The target offers a mostly greasy helical surface ringed with charge, so a binder has to bury nonpolar side chains snugly while placing its own charges opposite the right partners. A group that suits the middle of such a surface can be a liability at its rim, and the reverse is also true. The target here is an IrrE N-terminal-like domain-containing protein, and the binder is a 63-residue minibinder. No laboratory measurement supports what follows: the structures and the verdicts on binding are both computed predictions.

Target sequence: MSEDALEYIALQWASRIRDRPLPDGLEGVYDVERNEIILSDRLSSIQRRCVLAHEISHAKHHDVGCKADAYTEQRADAEAARMLISQADYITAEILYGNDECAIARELNVMPWIIQAYKNWLHDSVAL

Starting binder sequence: MNVDLSPDGQAALDELLEYYKGDEEALARALGKVKDTLEARGAYSSELEAEFQRIMIIARKSH

This is the structural model for those sequences.
């Protein structure tokens, strides 16, 4: 999914997207009170796309950042992975590179944690 | 010569089948894209062809 399409989706749920300096270790945040997505201005373009997709999930669900828990973060990662990865492209990358997660991530132009989130989603969905 | 999809690869194929449930033509197009990309890289095999045909048979029977 292109960055332009992803920003269009973000604005269906958030009032605006802002690129700002953030403390070290913080790549993005959803401000529920202002309904704003704030992204670190230090991200590479690949990082920004992945973090934006993650914050879209928080905006969609109106998640409160001060009460973030493992479930809401796992959901945000899974929803980001589903926005960013087409099933056909994942199958192709899996056939080409097998268990080499870094190679798959490079082929799909995403951060490796997106691939891990996609795999986790696959196992949860098949189990259901 | 055997096609050994990882558990993750097999799960992704299963999800593709579920995603296109009831739309066999869209499923065939999605598998065709996978085939075309793999052929261009010299990675498509008769074993993969057989697996994709099995998936299409399952999709037709699910109707």
């Amino acid at each position: 999914m292109s960055e332009d399409a992803l920003e269009y989706i973000a604005l269906q749920w958030a009032s605006r997207i802002r690129d700002r300096p953030l403390p070290d270790g913080l790549e993005g945040v959803y401000d529920v009170e202002r309904n704003e997505i704030i992204l670190s201005d230090r991200l590479s373009s690949i990082q920004r796309r992945c973090v934006l997709a993650h914050e879209i999930s928080h905006a969609k669900h109106h998640d409160v950042g001060c009460k973030a828990d493992a479930y809401t973060e796992q959901r945000a990662d899974a929803e980001a992975a589903r926005m960013l990865i087409s099933q056909a492209d994942y199958i192709t990358a899996e056939i080409l590179y097998g268990n080499d997660e870094c190679a798959i991530a490079r082929e799909l132009n995403v951060m490796p944690w997106i691939i891990q989130a996609y795999k986790n989603w696959l196992h949860d969905s098949v189990a259901l | 010569m055997n096609v050994d999809l990882s558990p993750d690869g097999q799960a992704a194929l299963d999800e593709l089948l579920e995603y296109y449930k009831g739309d066999e033509e869209a499923l065939a197009r999605a598998l065709g894209k996978v085939k075309d990309t793999l052929e261009a890289r010299g990675a498509y095999s008769s074993e993969l062809e057989a697996e994709f045909q099995r998936i299409m048979i399952i999709a037709r029977k699910s109707h």

Residues are numbered along each chain as shown. In the starting model, three binder helices and a loop leading into the first one met the target. Helix 1 supplied A12, L13 and L16, which rested on the target's Y90, I91, L122 and Q87, while E15 lay against W121 and L122. D8, at the start of that helix, paired with the target's K119 but also sat near E94, which has the same negative charge. Helix 2 brought L38 to the target's T92, I95 and L96, and R41 formed a salt bridge with E107. From helix 3, L48 reached I95. Each variant below was compared with the parent sequence, meaning the best design up to that point.

### Variant 1: L16K

The first mutation was L16K, in the middle of helix 1. In the parent sequence, L16 lay against the target's Q87 and I91, where a nonpolar side chain could cover the isoleucine.

The mutation was predicted to destabilize the complex strongly, so the parent sequence stayed as it was. The model did not settle on a trustworthy placement for the variant, so no new contacts can be read from it. A likely reason is that lysine put a positive charge where leucine had been covering a greasy neighbor.

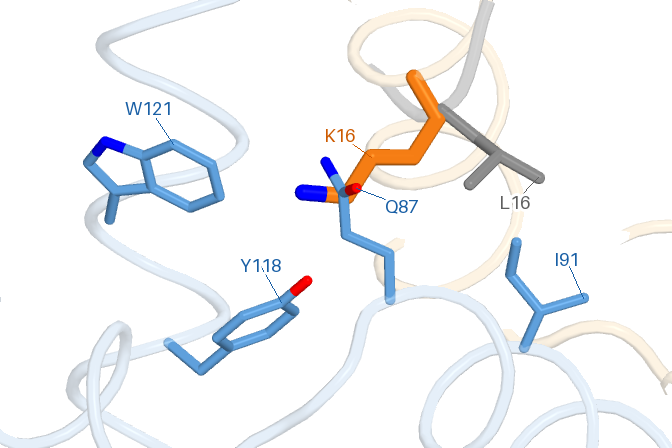
Close-up of L16K, with the old side chain in gray, the new one in orange and the target's Q87, I91, Y118 and W121 in blue; the variant is laid onto the earlier design's pose. These views use one predicted model apiece and draw its polar contacts as dashes; the discussion ignores those that don't recur across predictions.

### Variant 2: S6Y

The next mutation, S6Y, fell in the loop before helix 1. There the small, polar S6 made a hydrogen bond to the target's E94.

This variant, too, was predicted to destabilize the complex by a large margin, and it was not kept. Once again the modelled interface was too uncertain to read contacts from. Tyrosine is much larger than serine but can also form hydrogen bonds, so the available contacts do not explain the result.

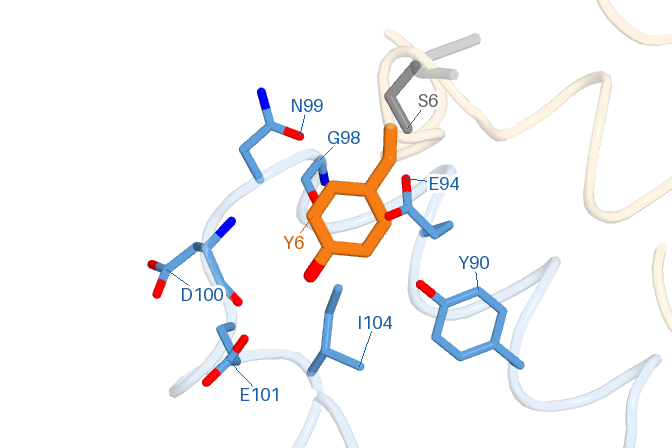
Close-up of S6Y, laid onto the earlier design's pose, with the target's Y90, E94, G98, N99, D100, E101 and I104.

### Variant 3: L38Q

L38Q changed the helix 2 leucine that covered the target's T92, I95 and L96. The two side chains are similar in length, so the main difference is polarity.

The complex was predicted to be destabilized, plainly though not as drastically as in the two variants before it. The parent sequence was retained. No reliable new contacts emerged. The probable cause is that glutamine's polar end was a poor substitute for leucine beside I95 and L96.

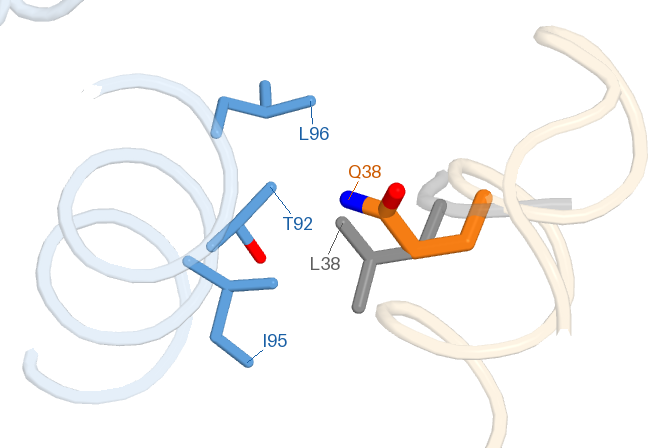
Close-up of L38Q, laid onto the earlier design's pose, with the target's T92, I95 and L96.

### Variant 4: S6R

S6R returned to the loop position whose serine hydrogen-bonded to the target's E94, this time introducing a long, positively charged side chain.

It was predicted neither to stabilize nor to destabilize the complex noticeably, so the parent sequence did not change. In the model, R6 lay against the target's E94 and G98. Nearby, the binder's D8 moved out of its uncomfortable closeness to E94 and rested on Y90. Arginine's positive charge beside the negative E94 may have made up for the lost serine hydrogen bond.

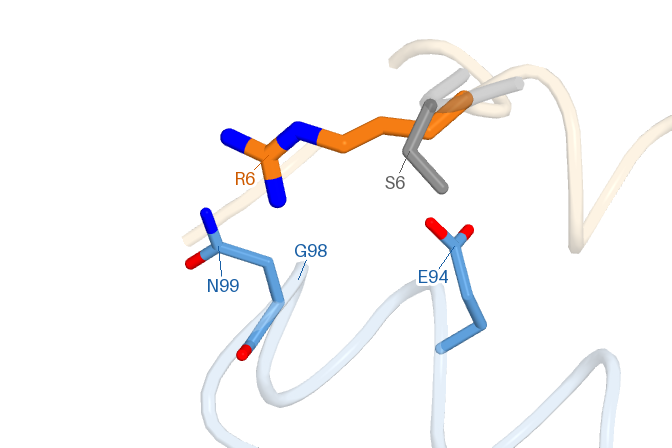
Close-up of S6R, with the target's E94, G98 and N99.

### Variant 5: A12L + E15D + L38G

Three mutations came together here. A12L enlarged a small helix 1 residue that touched the target's Y90, I91 and L122. E15D shortened an acidic side chain lying against W121 and L122. L38G removed the side chain that covered T92, I95 and L96.

Together they were predicted to destabilize the complex strongly, and none was carried forward. The model gave no dependable contacts for any of the three new residues. Losing the leucine side chain at position 38 would be expected to cost nonpolar contact, but the combination cannot show how much each mutation contributed.

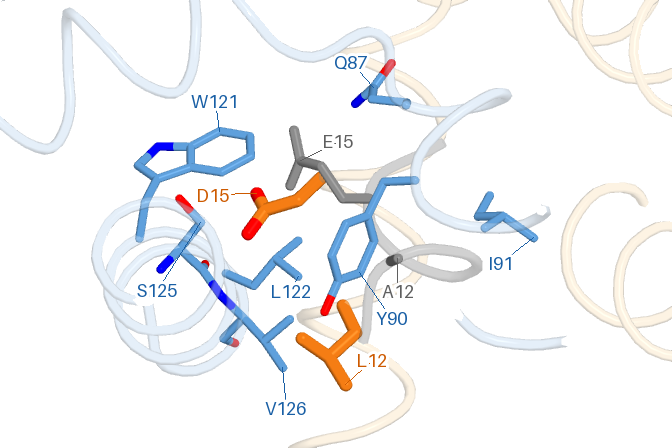
Close-up of A12L and E15D, laid onto the earlier design's pose, with the target's Q87, Y90, I91, W121, L122, S125 and V126.

### Variant 6: E15N

E15N changed the same helix 1 position on its own. The parent's E15 lay against the target's W121 and L122 but made no listed hydrogen bond or salt bridge.

This mutation was predicted to stabilize the complex, so it was carried forward and N15 joined the parent sequence. N15 kept its contact with W121 and L122 and added hydrogen bonds to the target's Q87 and S125. The gain plausibly came from a shorter polar side chain that found polar partners without giving up its nonpolar neighbors.

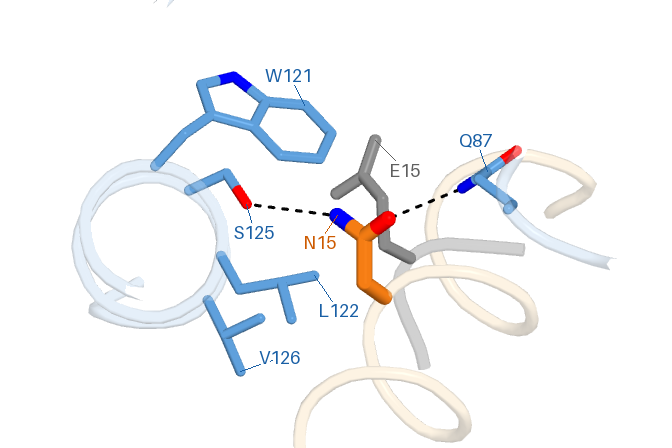
Close-up of E15N, with the target's Q87, W121, L122, S125 and V126.

### Variant 7: E51R

E51R reversed the charge of a helix 3 residue. In the parent sequence, E51 had no lasting contact with the target.

The predicted stability of the complex was essentially unchanged, and the mutation was not adopted. R51 found no lasting contact either. Elsewhere, the binder's K33 formed a salt bridge with the target's D89, but this brought no clear predicted benefit. A position that does not meet the target would be expected to have little direct influence.

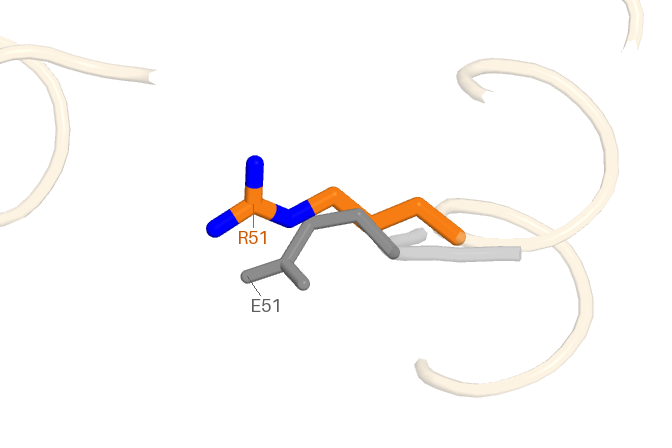
Close-up of E51R, where no target residue is close enough to be drawn.

### Variant 8: A12S

A12S made a small change in size but a larger one in polarity. The parent's A12 sat against the target's Y90, I91 and L122.

The variant was predicted to destabilize the complex, and alanine was retained. S12 still touched Y90 and L122 but no longer I91. Serine's hydroxyl group was probably less at home than alanine's methyl group on this largely nonpolar patch.

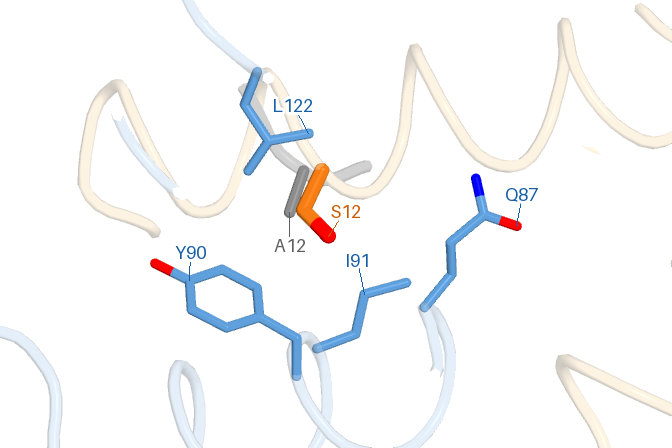
Close-up of A12S, with the target's Q87, Y90, I91 and L122.

### Variant 9: N15D + L38I + E51R

This variant combined three mutations. N15D replaced the asparagine that hydrogen-bonded to the target's Q87 and S125 and touched W121 and L122. L38I exchanged one nonpolar side chain for another at the site facing T92, I95 and L96. E51R again altered the residue without a lasting target contact.

Overall, the combination was predicted to leave the complex about as stable as before, and the parent sequence stood. D15 kept a hydrogen bond to Q87 and contact with W121, but not those with S125 and L122. I38 touched only I95, while R51 came just within reach of E94 and I95. The binder's S6 and G9 gained backbone hydrogen bonds to E94, and A11 met L122. Against that, D8 lost its salt bridge with K119, along with its closeness to E94, and L16 lost I91. These gains and losses may have offset one another, so the result does not isolate the effect of D15 or I38.

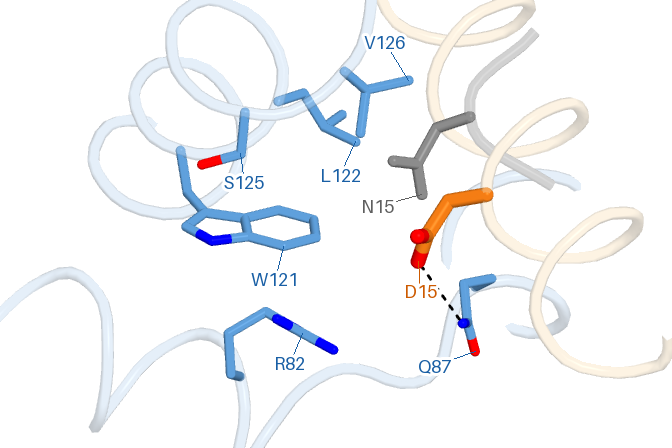
Close-up of N15D, with the target's R82, Q87, W121, L122, S125 and V126.

### Variant 10: I55V

I55V trimmed a nonpolar residue in helix 3. The parent's I55 had no lasting contact with the target.

No meaningful change in the complex was predicted, and the mutation was not adopted. V55 also stayed clear of the target. The outcome is consistent with a mild change in size, away from the interface, between two nonpolar side chains.

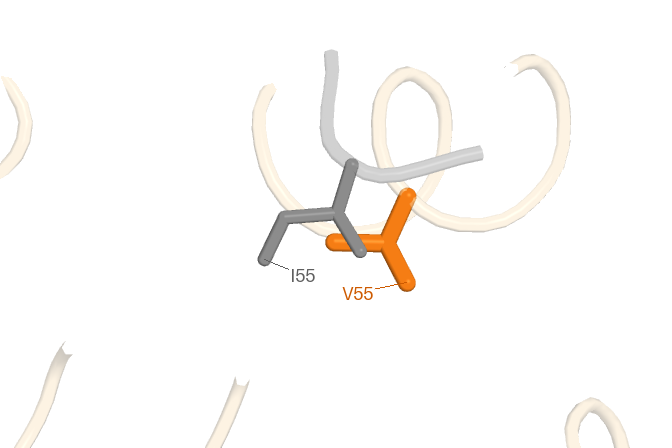
Close-up of I55V, where no target residue is close enough to be drawn.

### Variant 11: G9L + A11R + I55V

Two of these three mutations were near the start of helix 1. The parent's G9 only grazed the target's E94, and A11 had marginal contact with L122, H123 and V126. The third, I55V, was again away from the target.

The combination was predicted to stabilize the complex, and all three mutations entered the parent sequence. L9 now lay against the target's I91, E94 and I95. R11 rested on L122 and H123, and its side chain hydrogen-bonded to the backbone of L122. Larger side chains at positions 9 and 11 probably helped by turning faint contacts into fuller ones, though their separate shares are unknown.

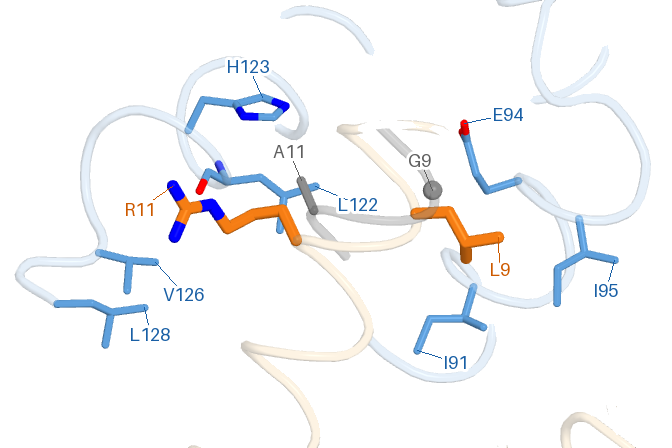
Close-up of G9L and A11R, with the target's I91, E94, I95, L122, H123, V126 and L128.

### Variant 12: L9K + L38G + R41K

L9K replaced the leucine that touched the target's I91, E94 and I95. L38G removed the side chain over T92, I95 and L96. R41K kept a positive charge where arginine had touched L96 and formed a salt bridge with E107.

The trio was predicted to destabilize the complex severely, so the parent sequence was unchanged. The binder also shifted on the target. K9 met I95, Y97 and G98, and its side chain hydrogen-bonded to the backbone of L96. G38 had only a trace of contact with L96, while K41 kept the salt bridge with E107 but lost L96. D8 gave up its salt bridge with K119 and turned to G98 and N99. Reduced nonpolar cover is a reasonable suspect, but the three effects cannot be separated.

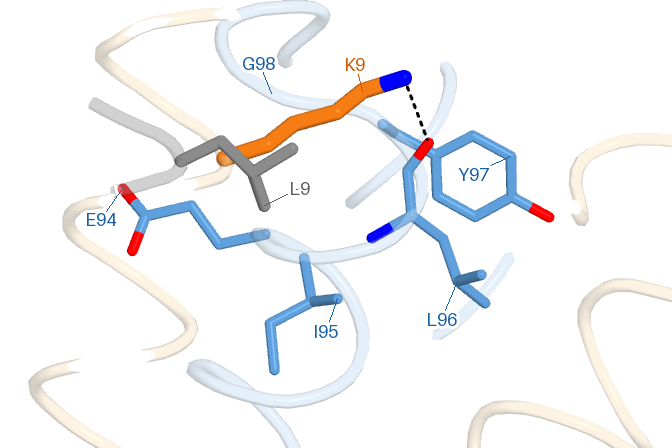
Close-up of L9K, with the old binder laid onto the new pose and the target's E94, I95, L96, Y97 and G98.

### Variant 13: N15D + L16Y + L38Y

By now the parent's N15 touched the target's L122 and made a hydrogen bond to Q87 through its backbone. N15D altered that side chain, L16Y replaced the leucine against Q87 and I91, and L38Y replaced the one covering T92, I95 and L96.

A large destabilization of the complex was predicted, and nothing was carried forward. The model offered no dependable view of the new contacts. Two leucines became bulkier aromatic residues at once, which may have disturbed the fit, but the combination does not show which mutation did the harm.

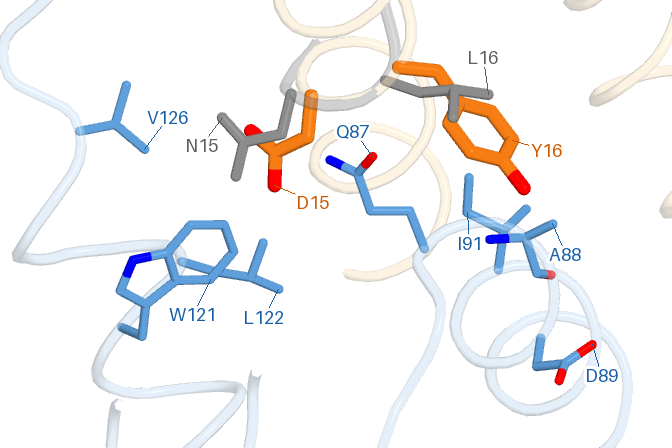
Close-up of N15D and L16Y, laid onto the earlier design's pose, with the target's Q87, A88, D89, I91, W121, L122 and V126.

### Variant 14: N15D

N15D was now made alone, in the parent sequence that already had L9, R11 and V55. The residue it replaced touched L122 and made a backbone hydrogen bond to Q87.

This variant was predicted to stabilize the complex, and D15 was carried forward. It formed a salt bridge with the target's R82 while lying against W121 and L122. R11 moved its hydrogen bond from the backbone of L122 to that of V126 and also met L128. In exchange, D8 no longer lay against K119, and A12 lost L122. The opposite charges of D15 and R82 offer a likely reason for the gain.

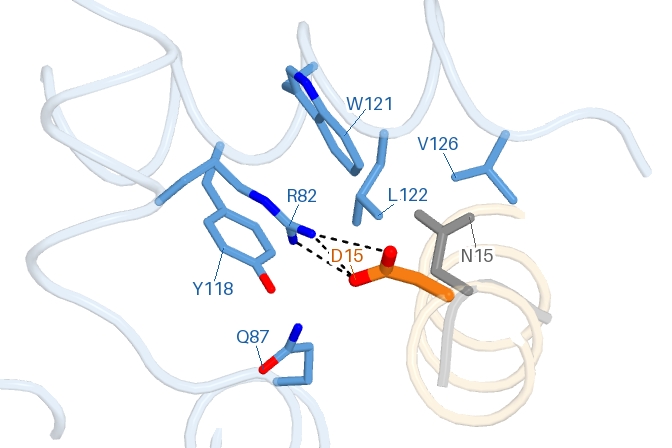
Close-up of N15D, with the target's R82, Q87, Y118, W121, L122 and V126.

### Variant 15: L48F

L48F put a larger aromatic side chain in helix 3, where the parent's L48 lay against the target's I95.

It was predicted to destabilize the complex strongly, and leucine was kept. F48 still touched I95, so the direct contact was not lost. Farther away, however, D15 lost its salt bridge with R82, and R11 lost both its hydrogen bond to the backbone of V126 and its contact with L128. The extra bulk may have upset the fit of the binder as a whole.

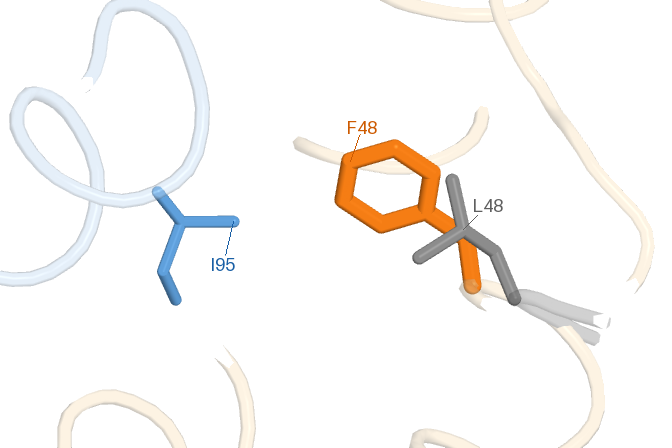
Close-up of L48F, with the old binder laid onto the new pose and the target's I95.

### Variant 16: A12V

A12V added a little nonpolar bulk to the helix 1 residue that touched the target's Y90 and I91.

The complex was predicted to be strongly destabilized, and the parent sequence kept A12. Yet V12 touched more of the target than alanine had: Q87, Y90, I91 and L122. L9 also gained I91, and D15 gained a hydrogen bond to Q87, while D15 lost L122 and L16 lost I91. Crowding from the larger side chain is possible, but the contacts alone do not account for so large a loss.

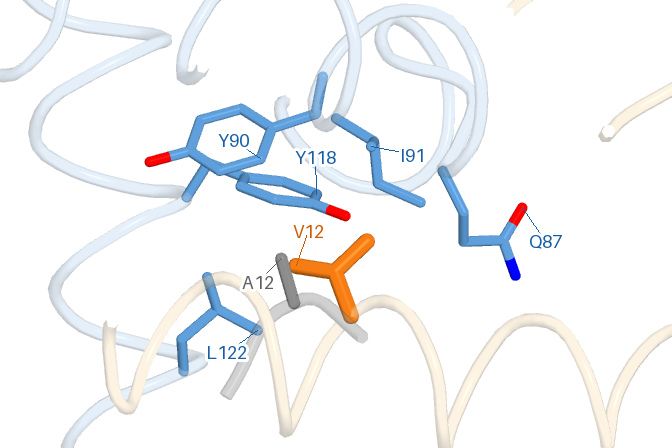
Close-up of A12V, with the target's Q87, Y90, I91, Y118 and L122.

### The final design

The best design overall was the parent sequence left after N15D. It differed from the start by G9L, A11R, E15D and I55V, and its complex was predicted to be far more stable than the starting one.

Final binder sequence: MNVDLSPDLQRALDDLLEYYKGDEEALARALGKVKDTLEARGAYSSELEAEFQRVMIIARKSH

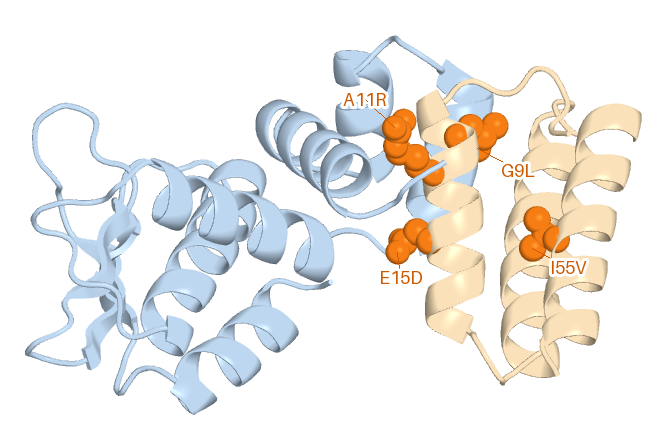
The whole final complex, with the target in pale blue, the binder in pale orange and the side chains that differ from the start as orange spheres.

### What this target wants from a binder

The predictions favor a nonpolar core with well-matched charges around it. On helix 1, they favor leucine at position 16, against the target's Q87 and I91; lysine fared badly there alone, and tyrosine did so in a combination. Position 12 favors alanine, small and nonpolar: serine and valine were both predicted to weaken the complex, and leucine appeared only in a losing combination.

On helix 2, position 38 favors a nonpolar side chain that covers T92, I95 and L96. Glutamine was unfavorable on its own, and glycine and tyrosine appeared only in losing combinations. Isoleucine was tolerated in a mixed variant, so leucine may not be the only choice. On helix 3, leucine at position 48 was favored over phenylalanine, even though both touched I95.

At the rim, position 15 favors a short polar side chain. Asparagine improved on glutamate, and aspartate then improved on asparagine when it could pair with R82, although aspartate brought no clear gain in an earlier combination. Leucine at position 9 and arginine at position 11 are promising, but they arrived together. Position 6 tolerated arginine near the negative E94 but not tyrosine. R41, opposite E107, and D8, opposite K119, look well matched in charge, though neither was tested alone.

Positions 51 and 55 lie away from the target, and changing either alone made no clear difference. Above all, the predictions caution against polar groups in the nonpolar core, and against assuming that a bigger side chain or a longer list of contacts means a better binder.